# Fitting a Helical Minibinder to a MarR Regulator

A tryptophan near the target's N-terminus offers its broad indole ring to both helices of a 64-residue minibinder. The target is a DNA-binding MarR family transcriptional regulator from Actinomycetota.

Target sequence: MTEASGGGLAERWREVLACYSRVSCALDRELQEAHGIGMSEFEALDRMAESPHPKVKMHQLGADMYLSQSALSRTVARLERAGLLERGSCPEDRRAVFVSLTEAGRALHARARVTQRAVLAERFDSDADPAPCEPSDTTDGTPVDASSLTTA

Starting binder: MRMARAIADLERIIAEVERDFGDSPDVRRLLREQRATLHNMRFMMFNYLDDRYGPAEARALMNQ

Predicted structure:
Amino acid sequence: MTEASGGGLAERWREVLACYSRVSCALDRELQEAHGIGMSEFEALDRMAESPHPKVKMHQLGADMYLSQSALSRTVARLERAGLLERGSCPEDRRAVFVSLTEAGRALHARARVTQRAVLAERFDSDADPAPCEPSDTTDGTPVDASSLTTA
Amino acid sequence: MRMARAIADLERIIAEVERDFGDSPDVRRLLREQRATLHNMRFMMFNYLDDRYGPAEARALMNQ
């Protein structure tokens, strides 16, 4: 604690956290609205799609995503229930649980990747216009109907 | 816009804190959430840079 009397480090953390909060809020909202998945589901799909291996060890996926085992299990369960990935085992390594993308998972990832890239471009190219991601749903009687689910 | 460098700087600081104080389970627990946040930012930044410049250049920029 020699100098920078906390202002430099704390300011850096605050800056990173503020950016993270804005971008992650916008991304999670856009992915959910367009594709019915959140950020963790997207990262799992993306890592599996980019892997040179057709199957990925579940514990390695969780480690790479910095998720607890319980959070990873919930993410994988949602994706499995949606038919986007499947579990398996390897006869040579019975203790390992593997996950792999289904054809539906590959197709959804390709569409969601476009959405994710667009949100990131908007938030990182133009930092001048922070229309905040507001989670205002029904506070003012603004109805949410089926038409908001047709874009994908 | 130097967010990628800020992330890398903060990751180095976290590593120094863990090296110097990582015998404490409380310190390790506090750092885990910070690492997860920085990981998520790094993932998003890489995807942004990859889309704009391609994977080789994105990797180079993230490692500055």
């Amino acid at each position: 604690m020699t100098e920078a009397s906390g202002g430099g480090l704390a300011e850096r953390w605050r800056e990173v956290l503020a950016c993270y909060s804005r971008v992650s809020c916008a991304l999670d909202r856009e992915l959910q609205e367009a594709h019915g998945i959140g950020m963790s589901e997207f990262e799992a799909l993306d890592r599996m799609a980019e892997s040179p291996h057709p199957k990925v060890k579940m514990h390695q996926l969780g480690a790479d995503m910095y998720l607890s085992q319980s959070a990873l299990s919930r993410t994988v369960a949602r994706l499995e229930r949606a038919g986007l990935l499947e579990r398996g085992s390897c006869p040579e390594d019975r203790r390992a649980v593997f996950v792999s993308l289904t054809e539906a998972g590959r197709a959804l990832h390709a569409r969601a990747r476009v959405t994710q890239r667009a949100v990131l471009a908007e938030r990182f190219d133009s930092d001048a216009d922070p229309a905040p991601c507001e989670p205002s749903d029904t506070t003012d009687g603004t109805p949410v109907d089926a038409s908001s689910l047709t874009t994908a | 816009m130097r967010m990628a460098r800020a992330i890398a700087d903060l990751e180095r600081i976290i590593a120094e804190v863990e090296r110097d104080f990582g015998d404490s389970p409380d310190v390790r627990r506090l750092l885990r959430e910070q690492r997860a946040t920085l990981h998520n930012m790094r993932f998003m930044m890489f995807n942004y840079l990859d889309d704009r410049y391609g994977p080789a250049e994105a990797r180079a920029l993230m490692n500055q």

Every structure and every verdict on binding here comes from computation, not experiment. Each trial mutates the incumbent, the best design so far, and is judged against it.

## Around the target's Trp13 and Tyr20

Q: What does L38W, in the binder's second helix, do?

A: It is predicted to diminish binding. Leucine and tryptophan both rest against target Trp13, so the larger ring finds no new partner. Binder Met3 loses target Val16, while binder Met41 trades target Cys19 for Val16, suggesting that the bulk disturbs nearby packing.

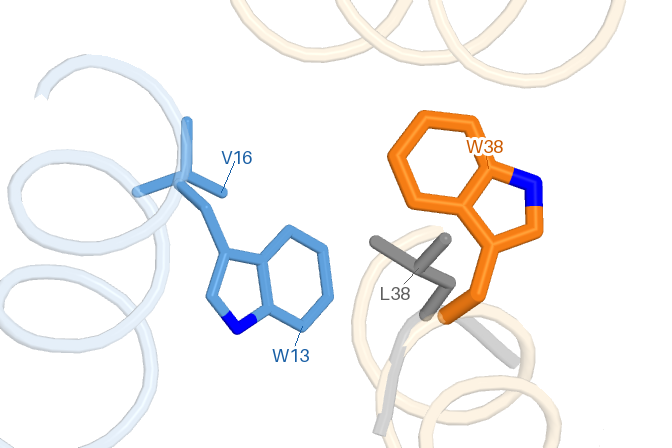
L38W beside target Trp13 and Val16, with the old side chain gray, the new one orange and target residues blue. Throughout, dashed lines are the polar contacts of just the one model drawn; some don't hold up in repeat predictions, and the text doesn't count them.

Q: And M44R, further along that helix?

A: It scores far below the incumbent. Binder Met44 lies among target Tyr20, Val23, Leu27, Leu120 and Phe124. Arginine reaches target Met39 and hydrogen-bonds to Ser24, but gives up Val23 and Phe124, and binder Asn40 loses its hydrogen bond to Tyr20. Placing a charge in this greasy pocket probably costs more than the new bond repays.

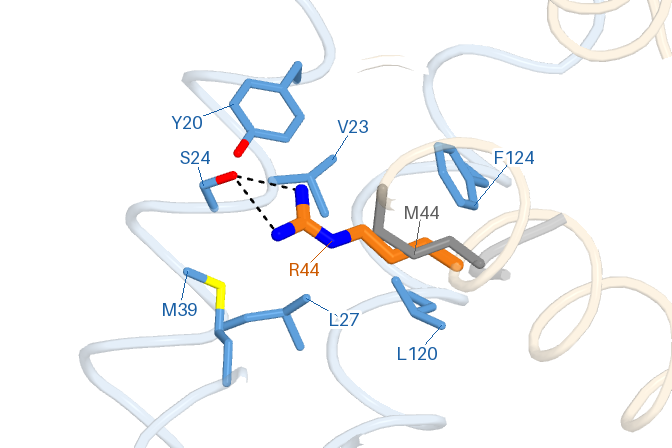
M44R among target Tyr20, Val23, Ser24, Leu27 and Phe124.

## Along the binder's second helix

Q: How does N47Y fare?

A: It underperforms badly in silico. Binder Asn47 sits against target Gln116 and Arg117, its backbone hydrogen-bonded to the arginine. Tyrosine only grazes them, and binder Phe43 loses target Phe42 and Asp46. The ring seems too large for this spot.

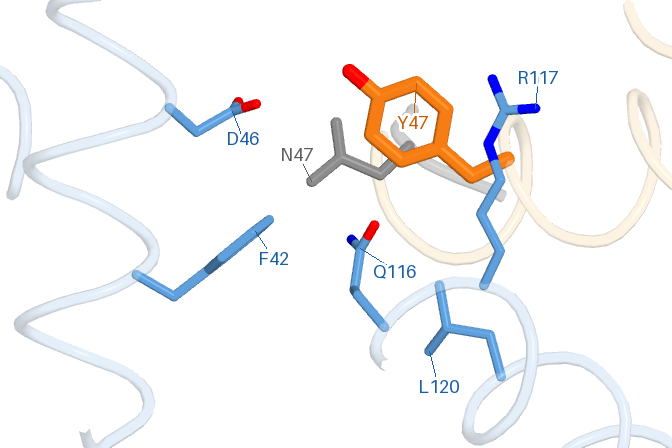
N47Y near target Asp46, Gln116, Arg117 and Leu120.

Q: What follows from Q34S, earlier in the helix?

A: It is predicted to be tolerated, scoring about level with the incumbent, which stays. Serine touches target Trp13 just as glutamine does, so the longer side chain appears dispensable here.

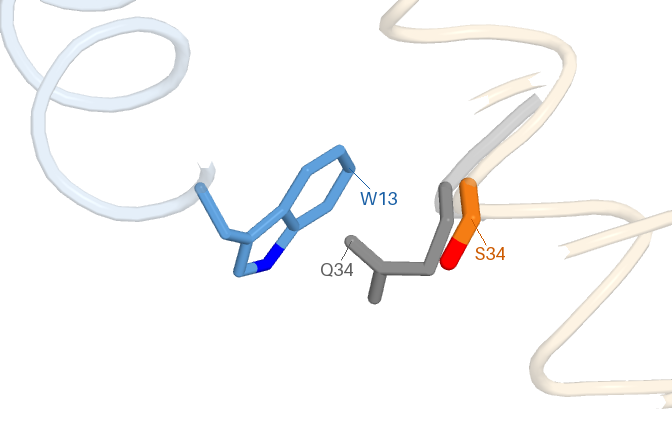
Q34S beside target Trp13, with the old binder laid onto the new pose.

Q: Suppose I14K, in the first helix, is paired with N47M?

A: The pair is predicted to be severely damaging. Binder Ile14 normally meets target Trp13, and binder Asn47 meets Gln116 and Arg117. The mutant cannot be placed reliably on the target, so its contacts cannot explain the loss or assign blame.

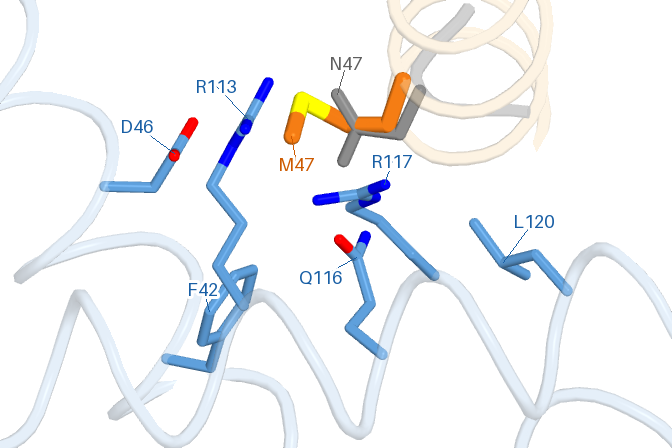
N47M with target Arg113, Gln116, Arg117 and Leu120.

Q: What happens when Y48I replaces a ring with a branched chain?

A: The mutant is predicted to bind more weakly. Binder Tyr48 spans target Leu120, Ala121, Phe124 and Asp125, hydrogen-bonding to the aspartate. Isoleucine keeps only Leu120 and Phe124, so tyrosine's reach and hydroxyl both plausibly matter.

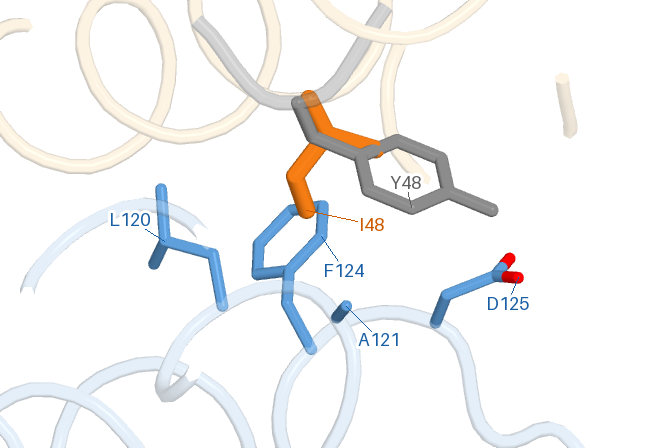
Y48I against target Leu120, Ala121, Phe124 and Asp125.

Q: What about N47S?

A: It is predicted to boost binding greatly, and becomes the incumbent. Where asparagine hydrogen-bonds through its backbone to target Arg117, serine bonds to both Gln116 and Arg117. The binder also shifts, bringing its Met3 onto target Val23 and Phe124 and taking its Leu38 off Trp13. A small polar residue may let the helix settle better.

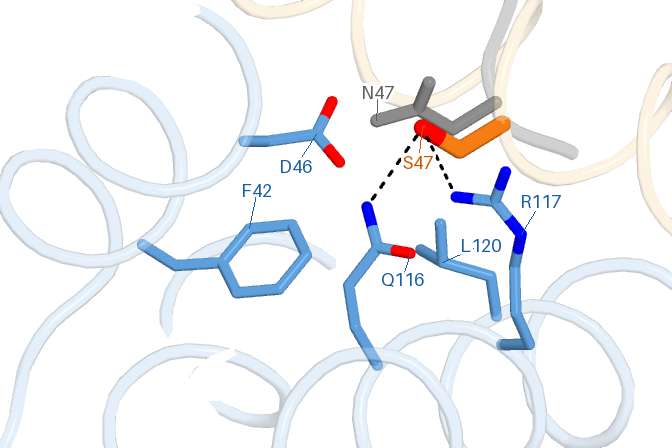
N47S with target Gln116, Arg117 and Leu120.

Q: With Ser47 in place, how do the adjacent mutations F43Y and M44L perform?

A: Together they score below the incumbent. Binder Phe43 lies against target Phe42, Glu43 and Asp46; tyrosine hydrogen-bonds to Asp46 but leaves Phe42. Leucine gains target Phe124 while losing methionine's contacts with Val23 and Leu27. The pose moves too, and either mutation could be responsible.

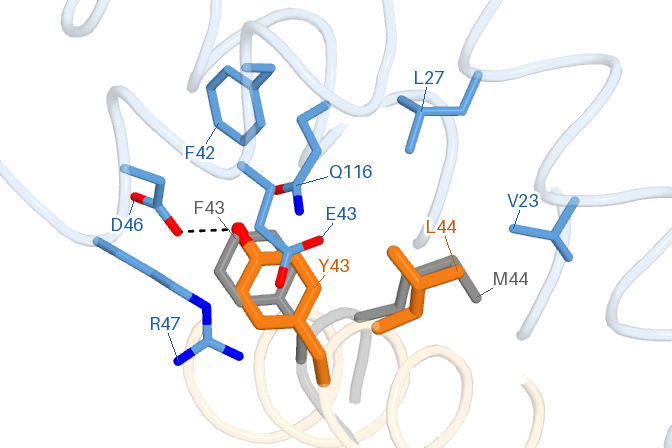
F43Y and M44L among target Val23, Leu27, Phe42, Glu43 and Asp46.

Q: What does one extra methylene do in D50E?

A: The design underperforms in silico. Binder Asp50 forms salt bridges with target Arg113 and Arg117. Glutamate keeps only Arg117 and approaches the target's own Glu50. The lost bridge and the repulsion likely outweigh a new bridge from binder Asp51 to Arg117 in the shifted pose.

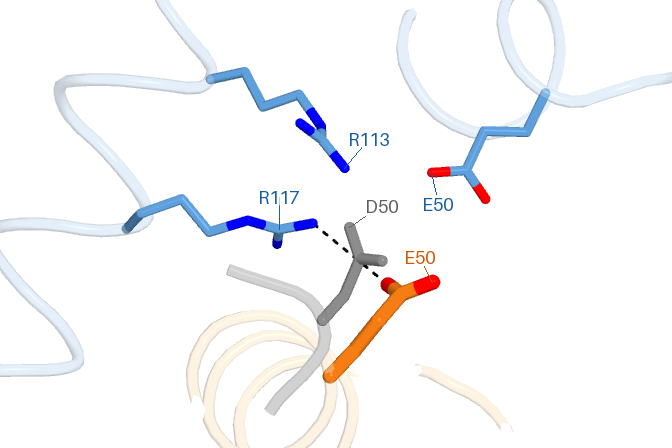
D50E near target Glu50, Arg113 and Arg117.

## Facing the target's N-terminal helix

Q: How does R12Y, in the binder's first helix, turn out?

A: It is predicted to be advantageous and is carried forward. Binder Arg12 sits close to the target's Arg12, positive against positive. Tyrosine removes that pairing and leans on target Leu9, and either effect could help.

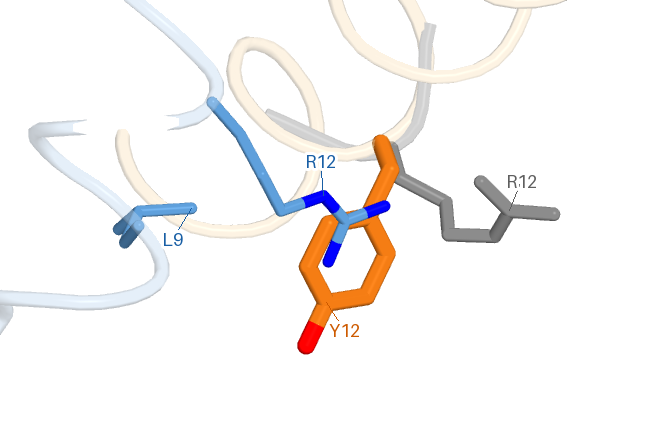
R12Y beside target Leu9 and Arg12.

Q: What comes of M41Y, in the second helix?

A: It is predicted to diminish binding sharply. Tyrosine contacts target Val16 and Tyr20 as methionine does, so its own partners do not explain the drop. Binder Arg2 and Ala6 lose target Cys19, and binder Met3 loses Val23, hinting that the rigid ring displaces the start of the first helix.

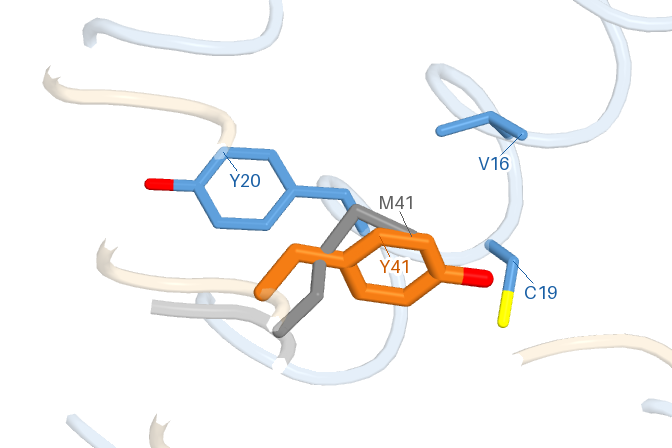
M41Y against target Val16, Cys19 and Tyr20.

## The patches around target Phe42 and Leu9

Q: How do F43H and M44I do together?

A: They score far below the incumbent. Histidine hydrogen-bonds to target Glu43 and touches Arg47, but abandons phenylalanine's partners Phe42 and Asp46. Isoleucine loses target Leu27 while adding Met39 and Phe124. The binder shifts, and the two effects cannot be separated.

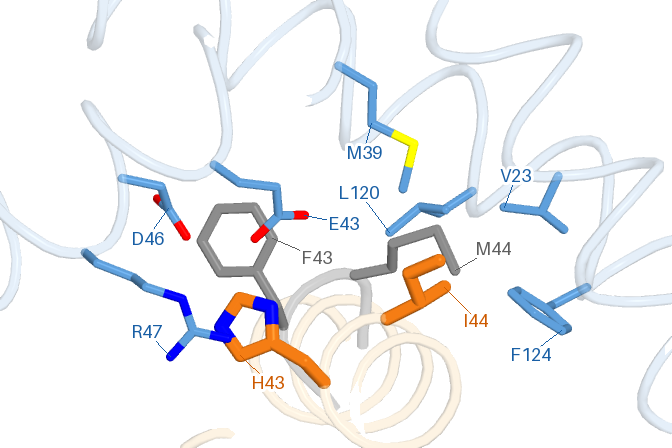
F43H and M44I among target Met39, Glu43, Asp46, Arg47 and Phe124.

Q: And I13M, in the first helix?

A: This variant is predicted to bind more weakly. Binder Ile13 touches target Leu9 and Trp13, whereas methionine keeps only Leu9. Binder Leu10 picks up Trp13, but binder Tyr12 loses Leu9. The branched, less flexible isoleucine may hold this patch together better.

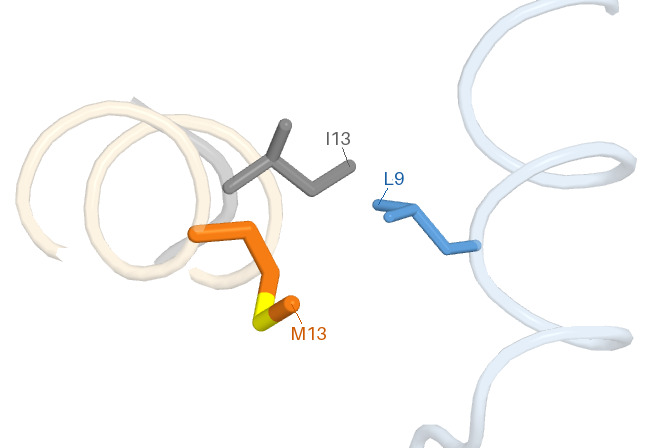
I13M beside target Leu9, with the old binder superimposed on the new pose.

Q: What if I13E and F43Q put polar residues in both helices?

A: The combination underperforms by a wide margin in silico. Glutamate retains target Leu9 but loses Trp13, while glutamine, unlike phenylalanine, finds no lasting partner as the pose changes. Lost hydrophobic packing is a likely cause, at either site or both.

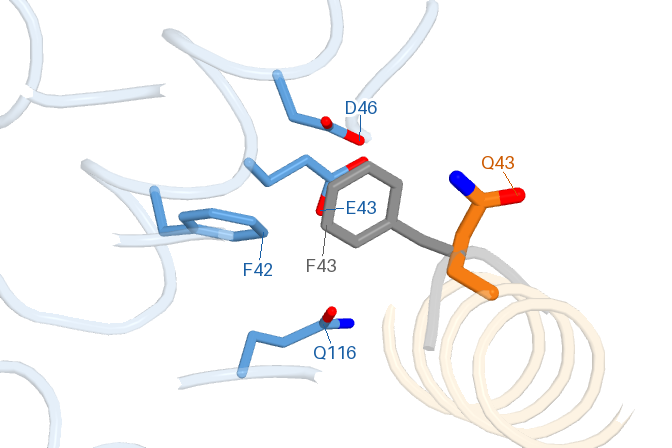
F43Q near target Phe42, Glu43, Asp46 and Gln116.

Q: What does F43I do on its own?

A: It is predicted to be highly damaging. Isoleucine merely brushes target Glu43 and Arg47, losing Phe42 and Asp46, and the binder moves. This lone mutation suggests that hydrophobicity is not enough: the site seems to suit phenylalanine's flat, extended ring.

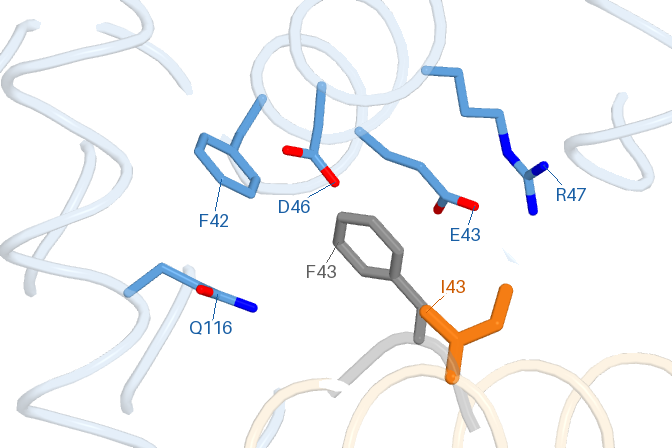
F43I near target Phe42, Glu43, Asp46 and Arg47.

## Beside target Arg12 and Trp13

Q: What results from D9E and Q34M, one in each helix?

A: The pair outperforms the incumbent in silico and replaces it. Binder Glu9 keeps aspartate's salt bridge to target Arg12 and also reaches Val16. Binder Met34 stays against target Trp13, without the hydrogen bond that glutamine makes in the incumbent. Binder Glu16 gains a bridge to Arg12, and binder Leu10 and Phe21 meet Trp13 and Leu9, respectively. Better coverage of this helix may explain the gain, but neither mutation can be credited alone.

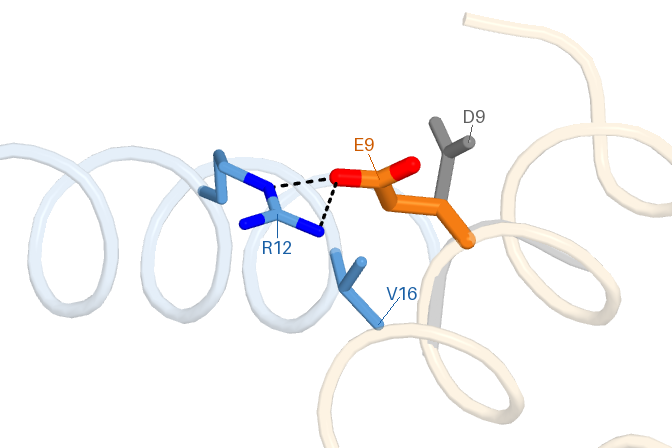
D9E with target Arg12 and Val16, the old binder overlaid on the new pose.

## The whole interface

The best design carries D9E, R12Y, Q34M and N47S. It is predicted to bind far more tightly than the starting binder, with a confidently modelled interface.

Final binder: MRMARAIAELEYIIAEVERDFGDSPDVRRLLREMRATLHNMRFMMFSYLDDRYGPAEARALMNQ

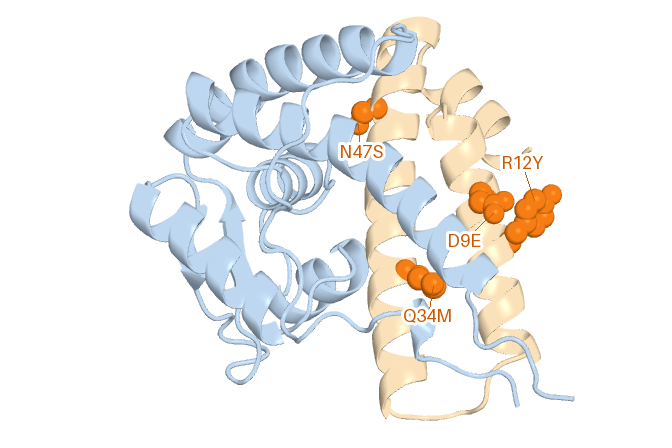
The final complex, with the target pale blue, the binder pale orange and side chains that differ from the start as orange spheres.

What does this target want from a binder? The predictions favor a hydrophobic face on the second helix: flexible Met41 against target Val16 and Tyr20, aromatic Phe43 against target Phe42, uncharged Met44 in the pocket lined by target Val23 and Leu27, and Tyr48 reaching target Asp125. Alongside these, they favor small, polar Ser47 at target Gln116 and Arg117, and short, acidic Asp50 between target Arg113 and Arg117.

On the first helix, they favor branched Ile13 near target Leu9, and acidic or neutral residues facing target Arg12. Binder Tyr12 has no contact in the final complex, so its value may lie in the charge it removes. Binder position 34 appears permissive.

The predictions argue against bulky rings at binder positions 38, 41 and 47, a positive charge at 44, losing the ring at 43 or 48, and like charges facing each other across the interface.